The target is a phage transcriptional regulator from Arsenophonus, possibly a single domain of it.

Target sequence: MIQPRKYRTTFRHLKAGMSVLHNEEMLKIVKLRKREMTEKGLMYHFDVIGGNGILIGESGTRIYTPKNC

The binder starts as this 94-residue miniprotein: SEAEAERIVARQIEAMLAFDDRGTEKVKEKGVDAKAAMREARRERREFKREVRRAKKALRGYPKELKMAKRVEKQFDRKYNEYMDDLRKIAAAQ

Here is the predicted structure of the unmutated complex.
């Protein structure tokens, strides 16, 4: 079986409805809850389906998405 | 003062986020005038950069806040470039 291709994106490009692979879990983005500027950078806080319900990362941090095509 | 330095940084963060919010909503508008939006964005960028220069001057002696102001400027540049790219695509599609 061919594994689905992973596509690398960043947190700032995540949109509602996208799925991401994070810590070996598939999460589905519900919405951007907030953005917060910190010493680590601009932090994006997403509400997600899966995991503990929250996904947080710096705007330029890379994250894998499955390629659906 | 440290409190004034923090307030200066907070103001820059708010300006950057407000620009991002306006641009996000603007590209969703039906019938957006992309060229007019680009002209406005260039004016907003000039004003933001002017405020950044003032902030950096005022933040001499506050290295933590100065570093944050520089980070905010980088984030603004990224948001500005992304917004202008979106507007160029809208203009090309019209």
């Amino acid at each position: 079986m061919i594994q689905p291709r992973k596509y690398r994106t960043t947190f700032r490009h995540l949109k509602a409805g996208m799925s991401v692979l994070h810590n070996e879990e598939m999460l589905k983005i519900v919405k951007l809850r907030k953005r917060e500027m910190t010493e680590k950078g601009l932090m994006y806080h997403f509400d997600v389906i899966g995991g503990n319900g929250i996904l947080i990362g710096e705007s330029g941090t890379r994250i894998y998405t499955p390629k659906n095509c | 003062s440290e409190a004034e330095a923090e307030r200066i940084v907070a103001r820059q963060i708010e300006a950057m986020l407000a620009f991002d919010d306006r641009g996000t909503e603007k590209v969703k508008e039906k019938g957006v005038d992309a060229k007019a939006a680009m002209r406005e964005a260039r004016r907003e960028r000039r004003e933001f950069k002017r405020e950044v220069r003032r902030a950096k001057k005022a933040l001499r002696g506050y290295p933590k806040e100065l570093k944050m102001a520089k980070r905010v400027e980088k984030q603004f540049d990224r948001k500005y470039n992304e917004y202008m790219d979106d507007l160029r695509k809208i203009a090309a599609a019209q």

The site spans the target's helical R12 and H13, strand residues R35, M37, L42, Y44 and E58, and loop residues T38, E39 and S59. The binder faces it with helices 1 and 3.

Structures and outcomes here are all computed, with effects on binding read from models of the complex and not measured. Each mutant is compared with the template, the best design so far, and its substitutions carry forward only if it becomes the template. Residues are the binder's unless marked as the target's.

## Mutant 1: V72I

What does V72I do to the interaction with the target?

Prediction: Nothing notable; the interaction holds and the template stays. Either side chain on helix 3 rests against target M37. The pose shifts, however: D20 and D21 lose their salt bridges to target R35 while E14 gains one, and L17 moves from target R35 to target L42.

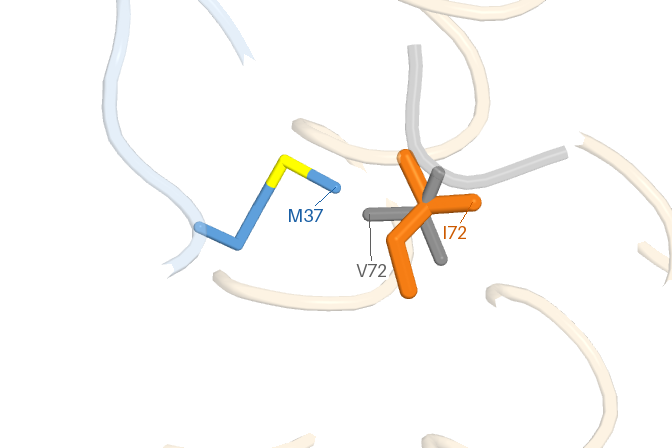
V72I beside target M37, with the old side chain gray, the new one orange and target residues blue. The close-ups each come from a single predicted structure, whose polar contacts are dashed; a bond that most other predictions lack is treated as absent in the text.

## Mutant 2: T24K

Is T24K likely to harm binding?

Prediction: Yes, likely harmful. T24, on helix 1, has no stable contact with the target, and the lysine mutant cannot be placed reliably, so contacts do not explain the loss.

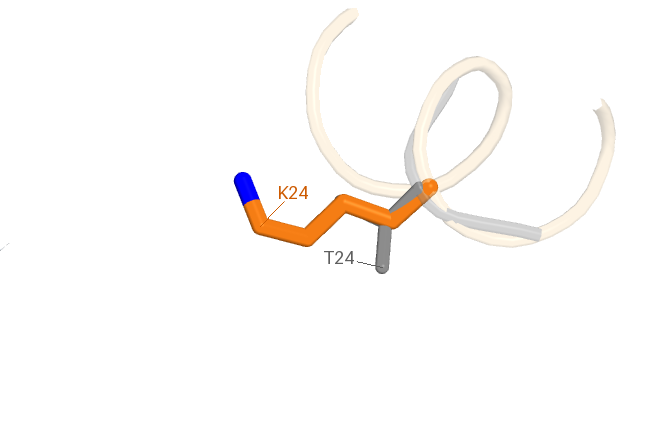
T24K, overlaid on the template's pose, with no target residue near enough to draw.

## Mutant 3: Q75I

Does Q75I cost us anything in binding?

Prediction: Yes, modelled binding weakens. Q75, on helix 3, lies against target M37 and L42 and hydrogen-bonds to target E58. Isoleucine cannot make that bond, which may matter, but the mutant's binding mode is uncertain.

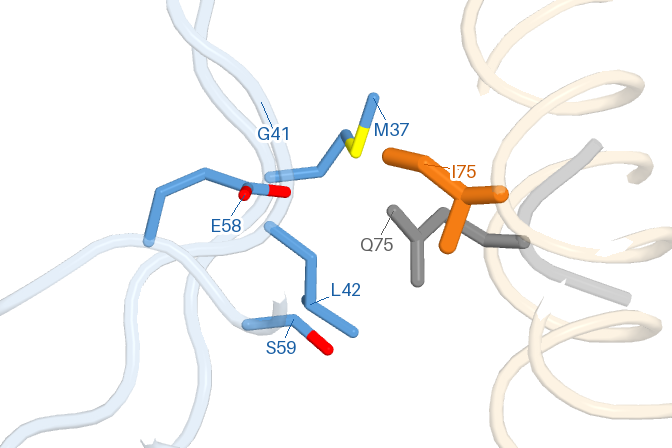
Q75I among target M37, L42, E58 and S59.

## Mutant 4: E14D

Does E14D show enhanced affinity over the template?

Prediction: No, predicted affinity is diminished. E14, on helix 1, has no consistent target partner, and the mutant yields no trustworthy complex. Aspartate's lower helix propensity is one possible cause.

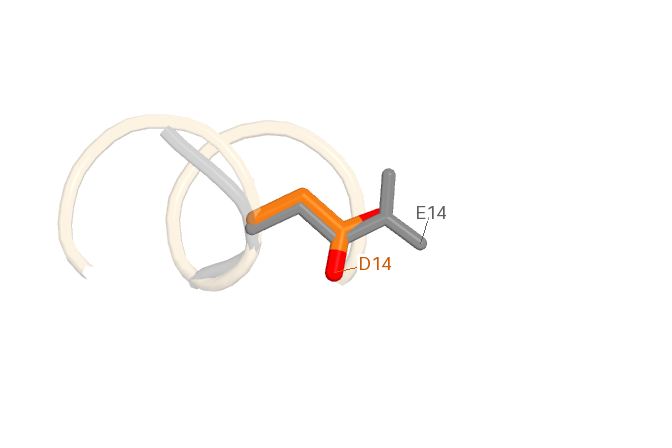
E14D, overlaid on the template's pose, with no target residue near enough to draw.

## Mutant 5: E82D

Does E82D tend to improve or spoil binding?

Prediction: It improves computed binding greatly. E82, on helix 3, only grazes target R12 and H13. D82 forms a salt bridge with target R12, and both hydrogen-bonds to and rests against target H13. The shorter side chain seems to put the carboxylate where both can reach it.

Elsewhere, R78 meets target R12 and pairs with target E58, and L17 reaches target L42. This mutant becomes the template.

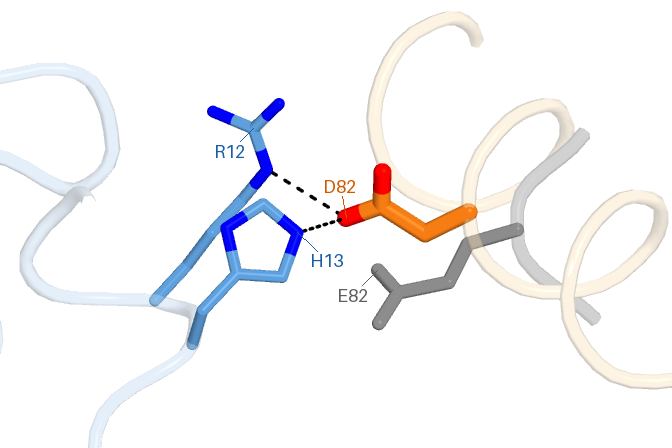
E82D beside target R12 and H13.

## Mutant 6: T24K and K79F

What do T24K and K79F together do to the interaction?

Prediction: They tighten it in the model. K79, on helix 3, hydrogen-bonds to target Y44 but sits near the like charge of target R35; F79 instead lies against target R12 and L42. Unlike threonine, K24 leans on target R12 and hydrogen-bonds to its backbone, though it too nears target R35. D20 switches its salt bridge from target R35 to target R12, and R71 loses its bond to the backbone of target E39.

Since T24K alone hurts an earlier template, the nonpolar ring may be the useful change, but no mutant isolates it. Both substitutions enter the template.

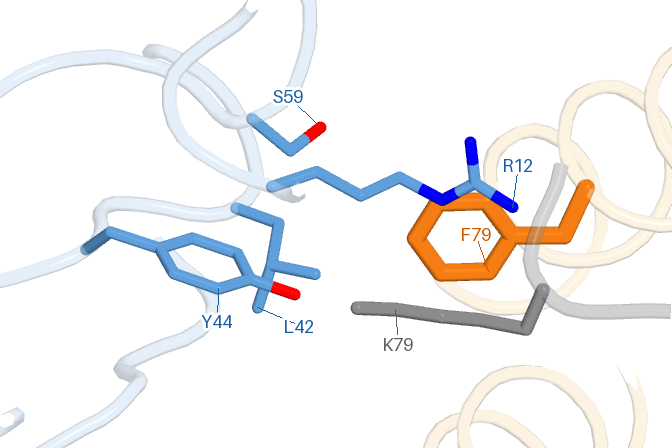
K79F among target R12, L42, Y44 and S59.

## Mutant 7: K24R and R71S

Are K24R and R71S likely to harm binding?

Prediction: Yes, likely harmful. R24 keeps lysine's contacts with target R12 but brings its positive charge close to that arginine. On helix 3, R71 rests against target E39, whereas the small S71 only brushes target M37. Either change could be responsible.

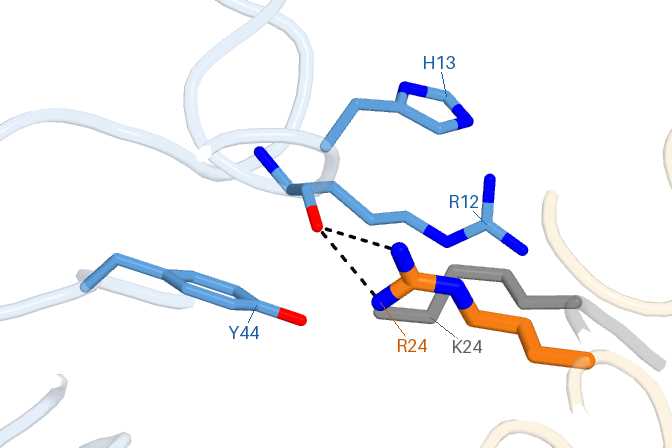
K24R beside target R12, H13 and Y44.

## Mutant 8: M16H and K24E

Do M16H and K24E cost us anything in binding?

Prediction: Yes, much of the predicted binding is lost. In the template, M16 on helix 1 touches target L42, and K24 engages target R12. Histidine is more polar than methionine and glutamate reverses lysine's charge, but the mutant has no dependable pose and the two effects cannot be separated.

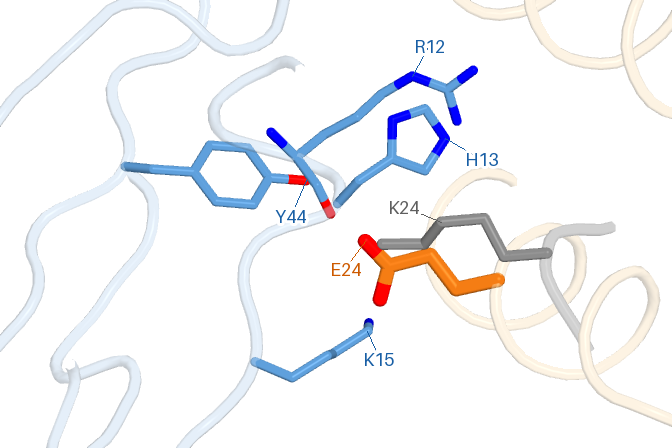
K24E with target R12, H13, K15 and Y44.

## Mutant 9: D20L

Does D20L show enhanced affinity over the template?

Prediction: No, expected affinity is diminished. D20, on helix 1, makes a salt bridge with target R12, while L20 merely skims target R12, R35, L42 and Y44. A position near two target arginines probably needs its negative charge.

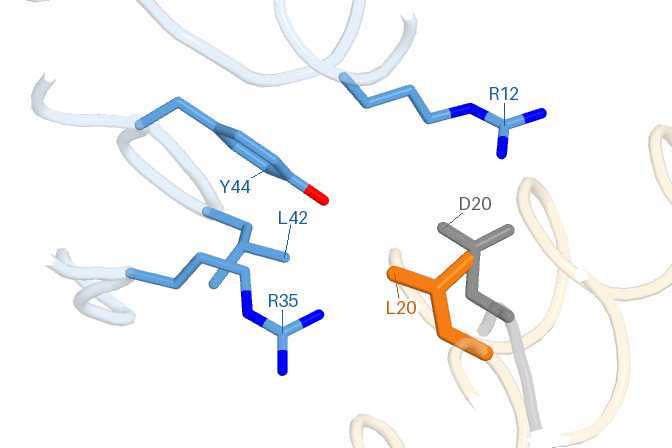
D20L among target R12, R35, L42 and Y44.

## Mutant 10: M68F and R78I

Do M68F and R78I tend to improve or spoil binding?

Prediction: They spoil modelled binding badly. On helix 3, F68 keeps methionine's contacts with target M37 and T38 and adds target E39. I78 gives up arginine's salt bridge to target E58 and finds no lasting partner. D20 and K24 also stop packing against target R12. The contacts do not show which substitution causes so large a drop.

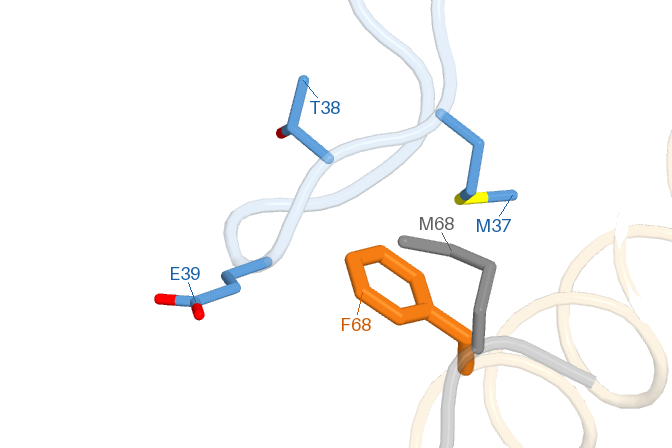
M68F beside target M37, T38 and E39.

## Mutant 11: R71I and F79W

What do R71I and F79W do to the interaction?

Prediction: They are expected to loosen it severely. R71 lies along target E39 and F79 against target R12 and L42, but the mutant finds no convincing placement. Tryptophan may be too bulky, or isoleucine too short to reach the target's loop.

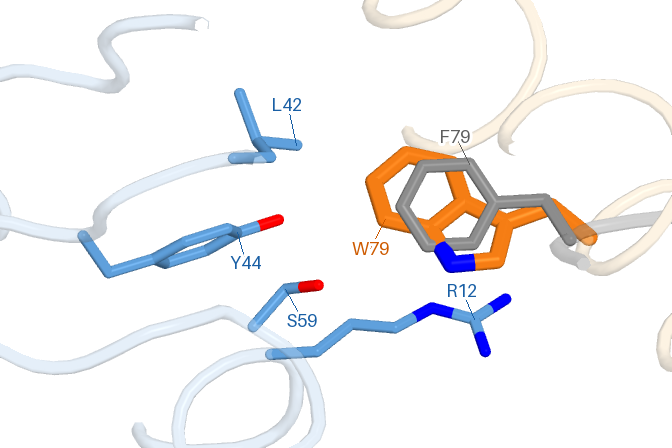
F79W among target R12, L42, Y44 and S59.

## Mutant 12: L17F

Is L17F likely to harm binding?

Prediction: Yes, likely very harmful. On helix 1, F17 touches target R35 and L42 just as leucine does, while K24 stops resting on target R12. The ring may disturb how the helix sits, though the contacts say little about the size of the loss.

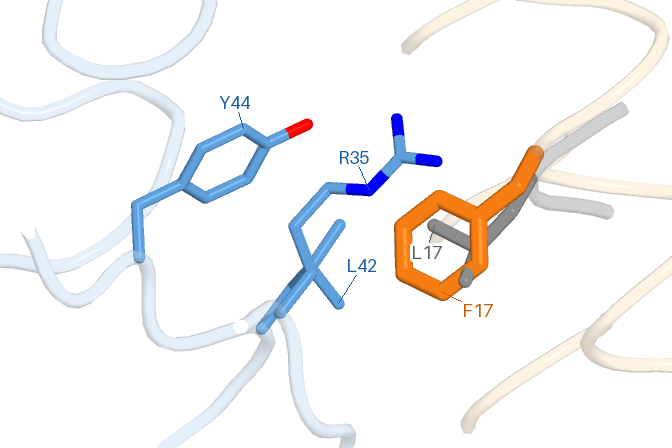
L17F beside target R35, L42 and Y44.

## Mutant 13: R78V

Does R78V cost us anything in binding?

Prediction: No, it gains predicted binding. The salt bridge to target E58 goes, and V78 settles against target R12. Removing a positive charge near that arginine, while offering it a compact nonpolar surface, plausibly helps.

D20 returns from target R12 to target R35, K24 loses its bond to the backbone of target R12, and M68 and R71 regain their respective packing and backbone bond at target E39. This mutant becomes the template.

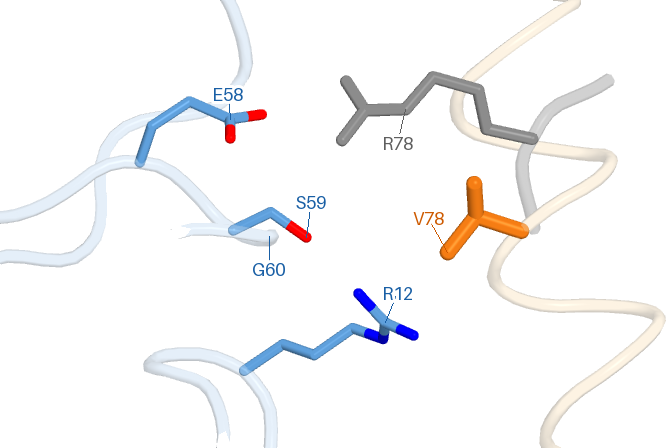
R78V with target R12, E58, S59 and G60.

## Mutant 14: K28S

Does K28S show enhanced affinity over the template?

Prediction: No, computed affinity is comparable. Neither side chain at this helix 1 position holds a contact with the target, which fits the lack of effect. The template keeps K28.

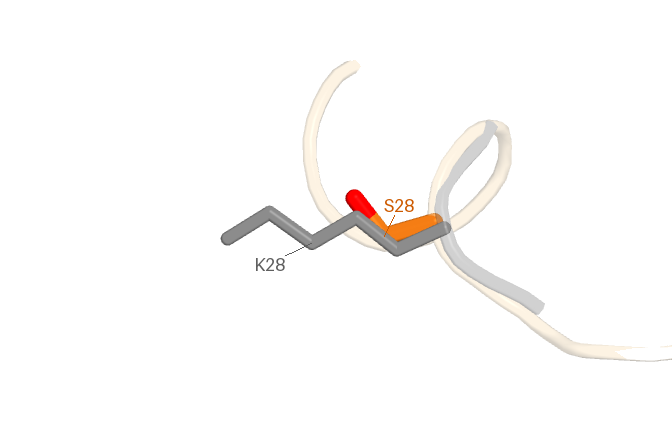
K28S, with no target residue near enough to draw.

## Mutant 15: K24D

Does K24D tend to improve or spoil binding?

Prediction: It tends to spoil it in the model. Neither K24 in this template nor D24 consistently reaches the target, yet V78 loses target R12 and D82 loses its hydrogen bond to target H13. The effect appears indirect, perhaps because aspartate suits a helix poorly.

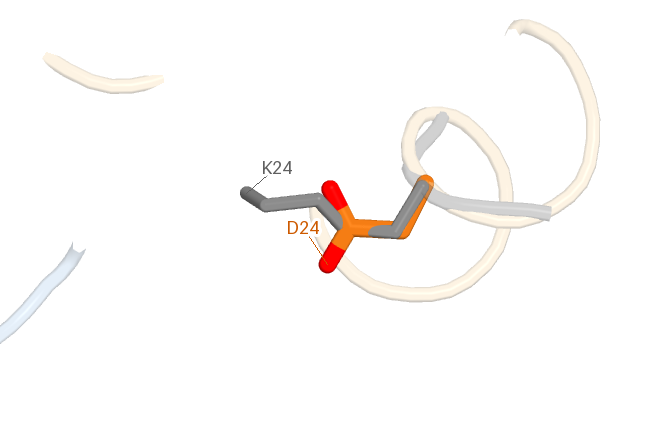
K24D, with no target residue near enough to draw.

## Mutant 16: E29Q

What does E29Q do to the interaction?

Prediction: Nothing notable; the modelled interaction holds. Position 29 lies in a loop, where neither the acid nor the amide has a regular target partner. The template keeps E29.

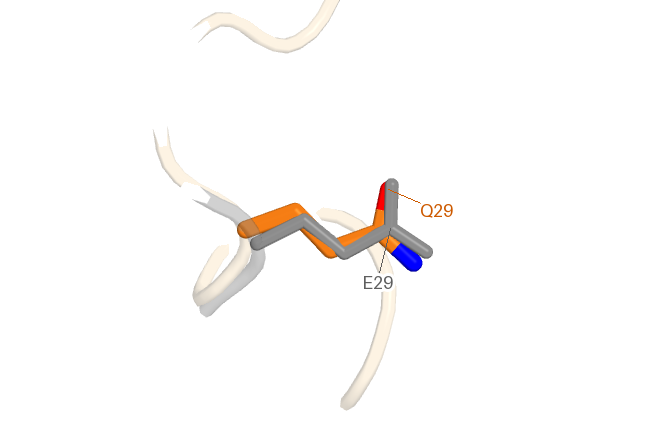
E29Q, with no target residue near enough to draw.

## Mutant 17: L17W

Is L17W likely to harm binding?

Prediction: Yes, likely very harmful. W17 keeps leucine's contacts with target R35 and L42 and adds target E36. However, D20 swings from target R35 to target R12, and V78 loses its hold on the latter. As with phenylalanine, extra bulk here seems to unsettle contacts elsewhere.

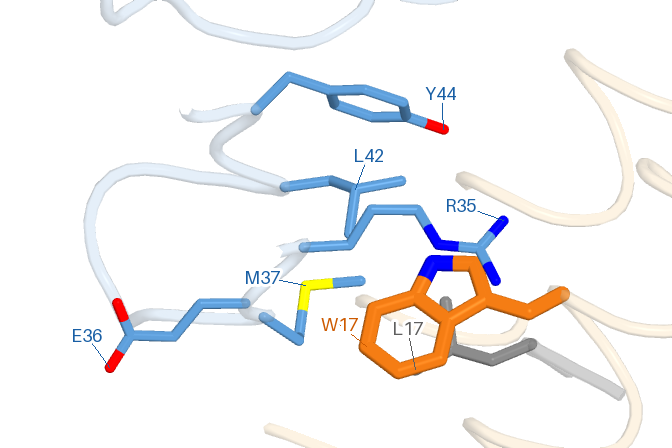
L17W among target R35, E36, M37, L42 and Y44.

## Mutant 18: D20I and R71H

Do D20I and R71H cost us anything in binding?

Prediction: Yes, computed binding falls sharply. I20 cannot keep aspartate's salt bridge to target R35, and H71 loses arginine's hydrogen bond to the backbone of target E39. Both new side chains hardly reach the target. V78 also leaves target R12, and D82 no longer hydrogen-bonds to target H13. Both substitutions may contribute.

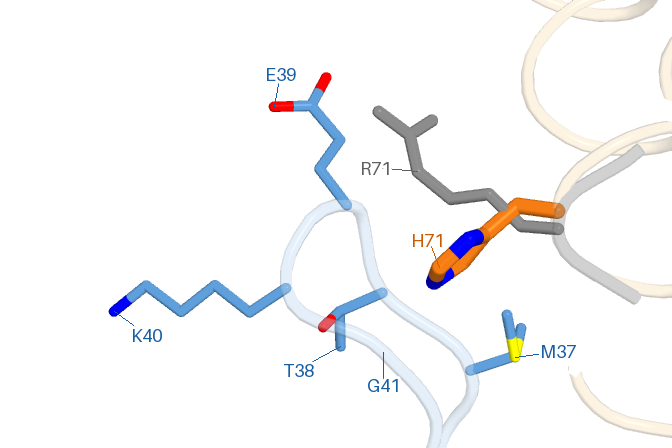
R71H beside target M37, T38, E39 and K40.

## The best design and its interface

The best design carries T24K, R78V, K79F and E82D. It is predicted to bind far better than the start, with a confidently modelled interface.

Final sequence: SEAEAERIVARQIEAMLAFDDRGKEKVKEKGVDAKAAMREARRERREFKREVRRAKKALRGYPKELKMAKRVEKQFDVFYNDYMDDLRKIAAAQ

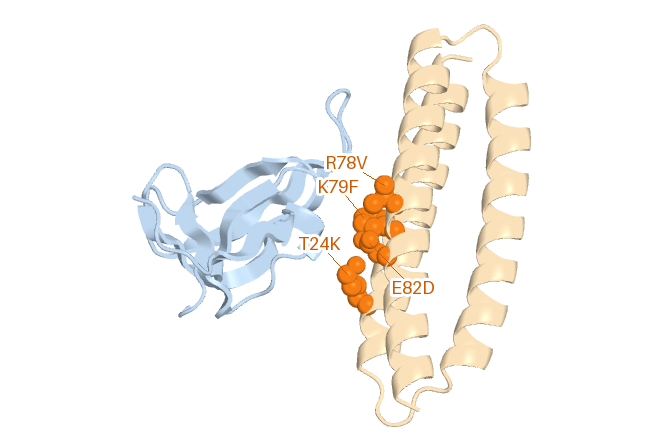
The final complex, with the target pale blue, the binder pale orange and the side chains that differ from the start as orange spheres.

The predictions favor acids facing the target's arginines: D20 and D21 at target R35, and the short D82 at target R12 and H13. Alongside these, they favor nonpolar packing, with I13, M68 and V72 on target M37, L17 on target R35 and L42, V78 on target R12, and F79 on target R12 and L42. Longer polar side chains complete the interface, R71 bonding to the backbone of target E39 and Q75 to target S59. Support for I13 and D21 comes from contacts alone, and positions 68, 71 and 79 are tested only in pairs.

The predictions disfavor aromatic bulk at 17, nonpolar residues at 20 and isoleucine at 75, as well as aspartate at 14 or 24, even where the residue replaced has no stable target contact. Every pair that replaces R71 also fares worse, so keeping that arginine is the cautious choice.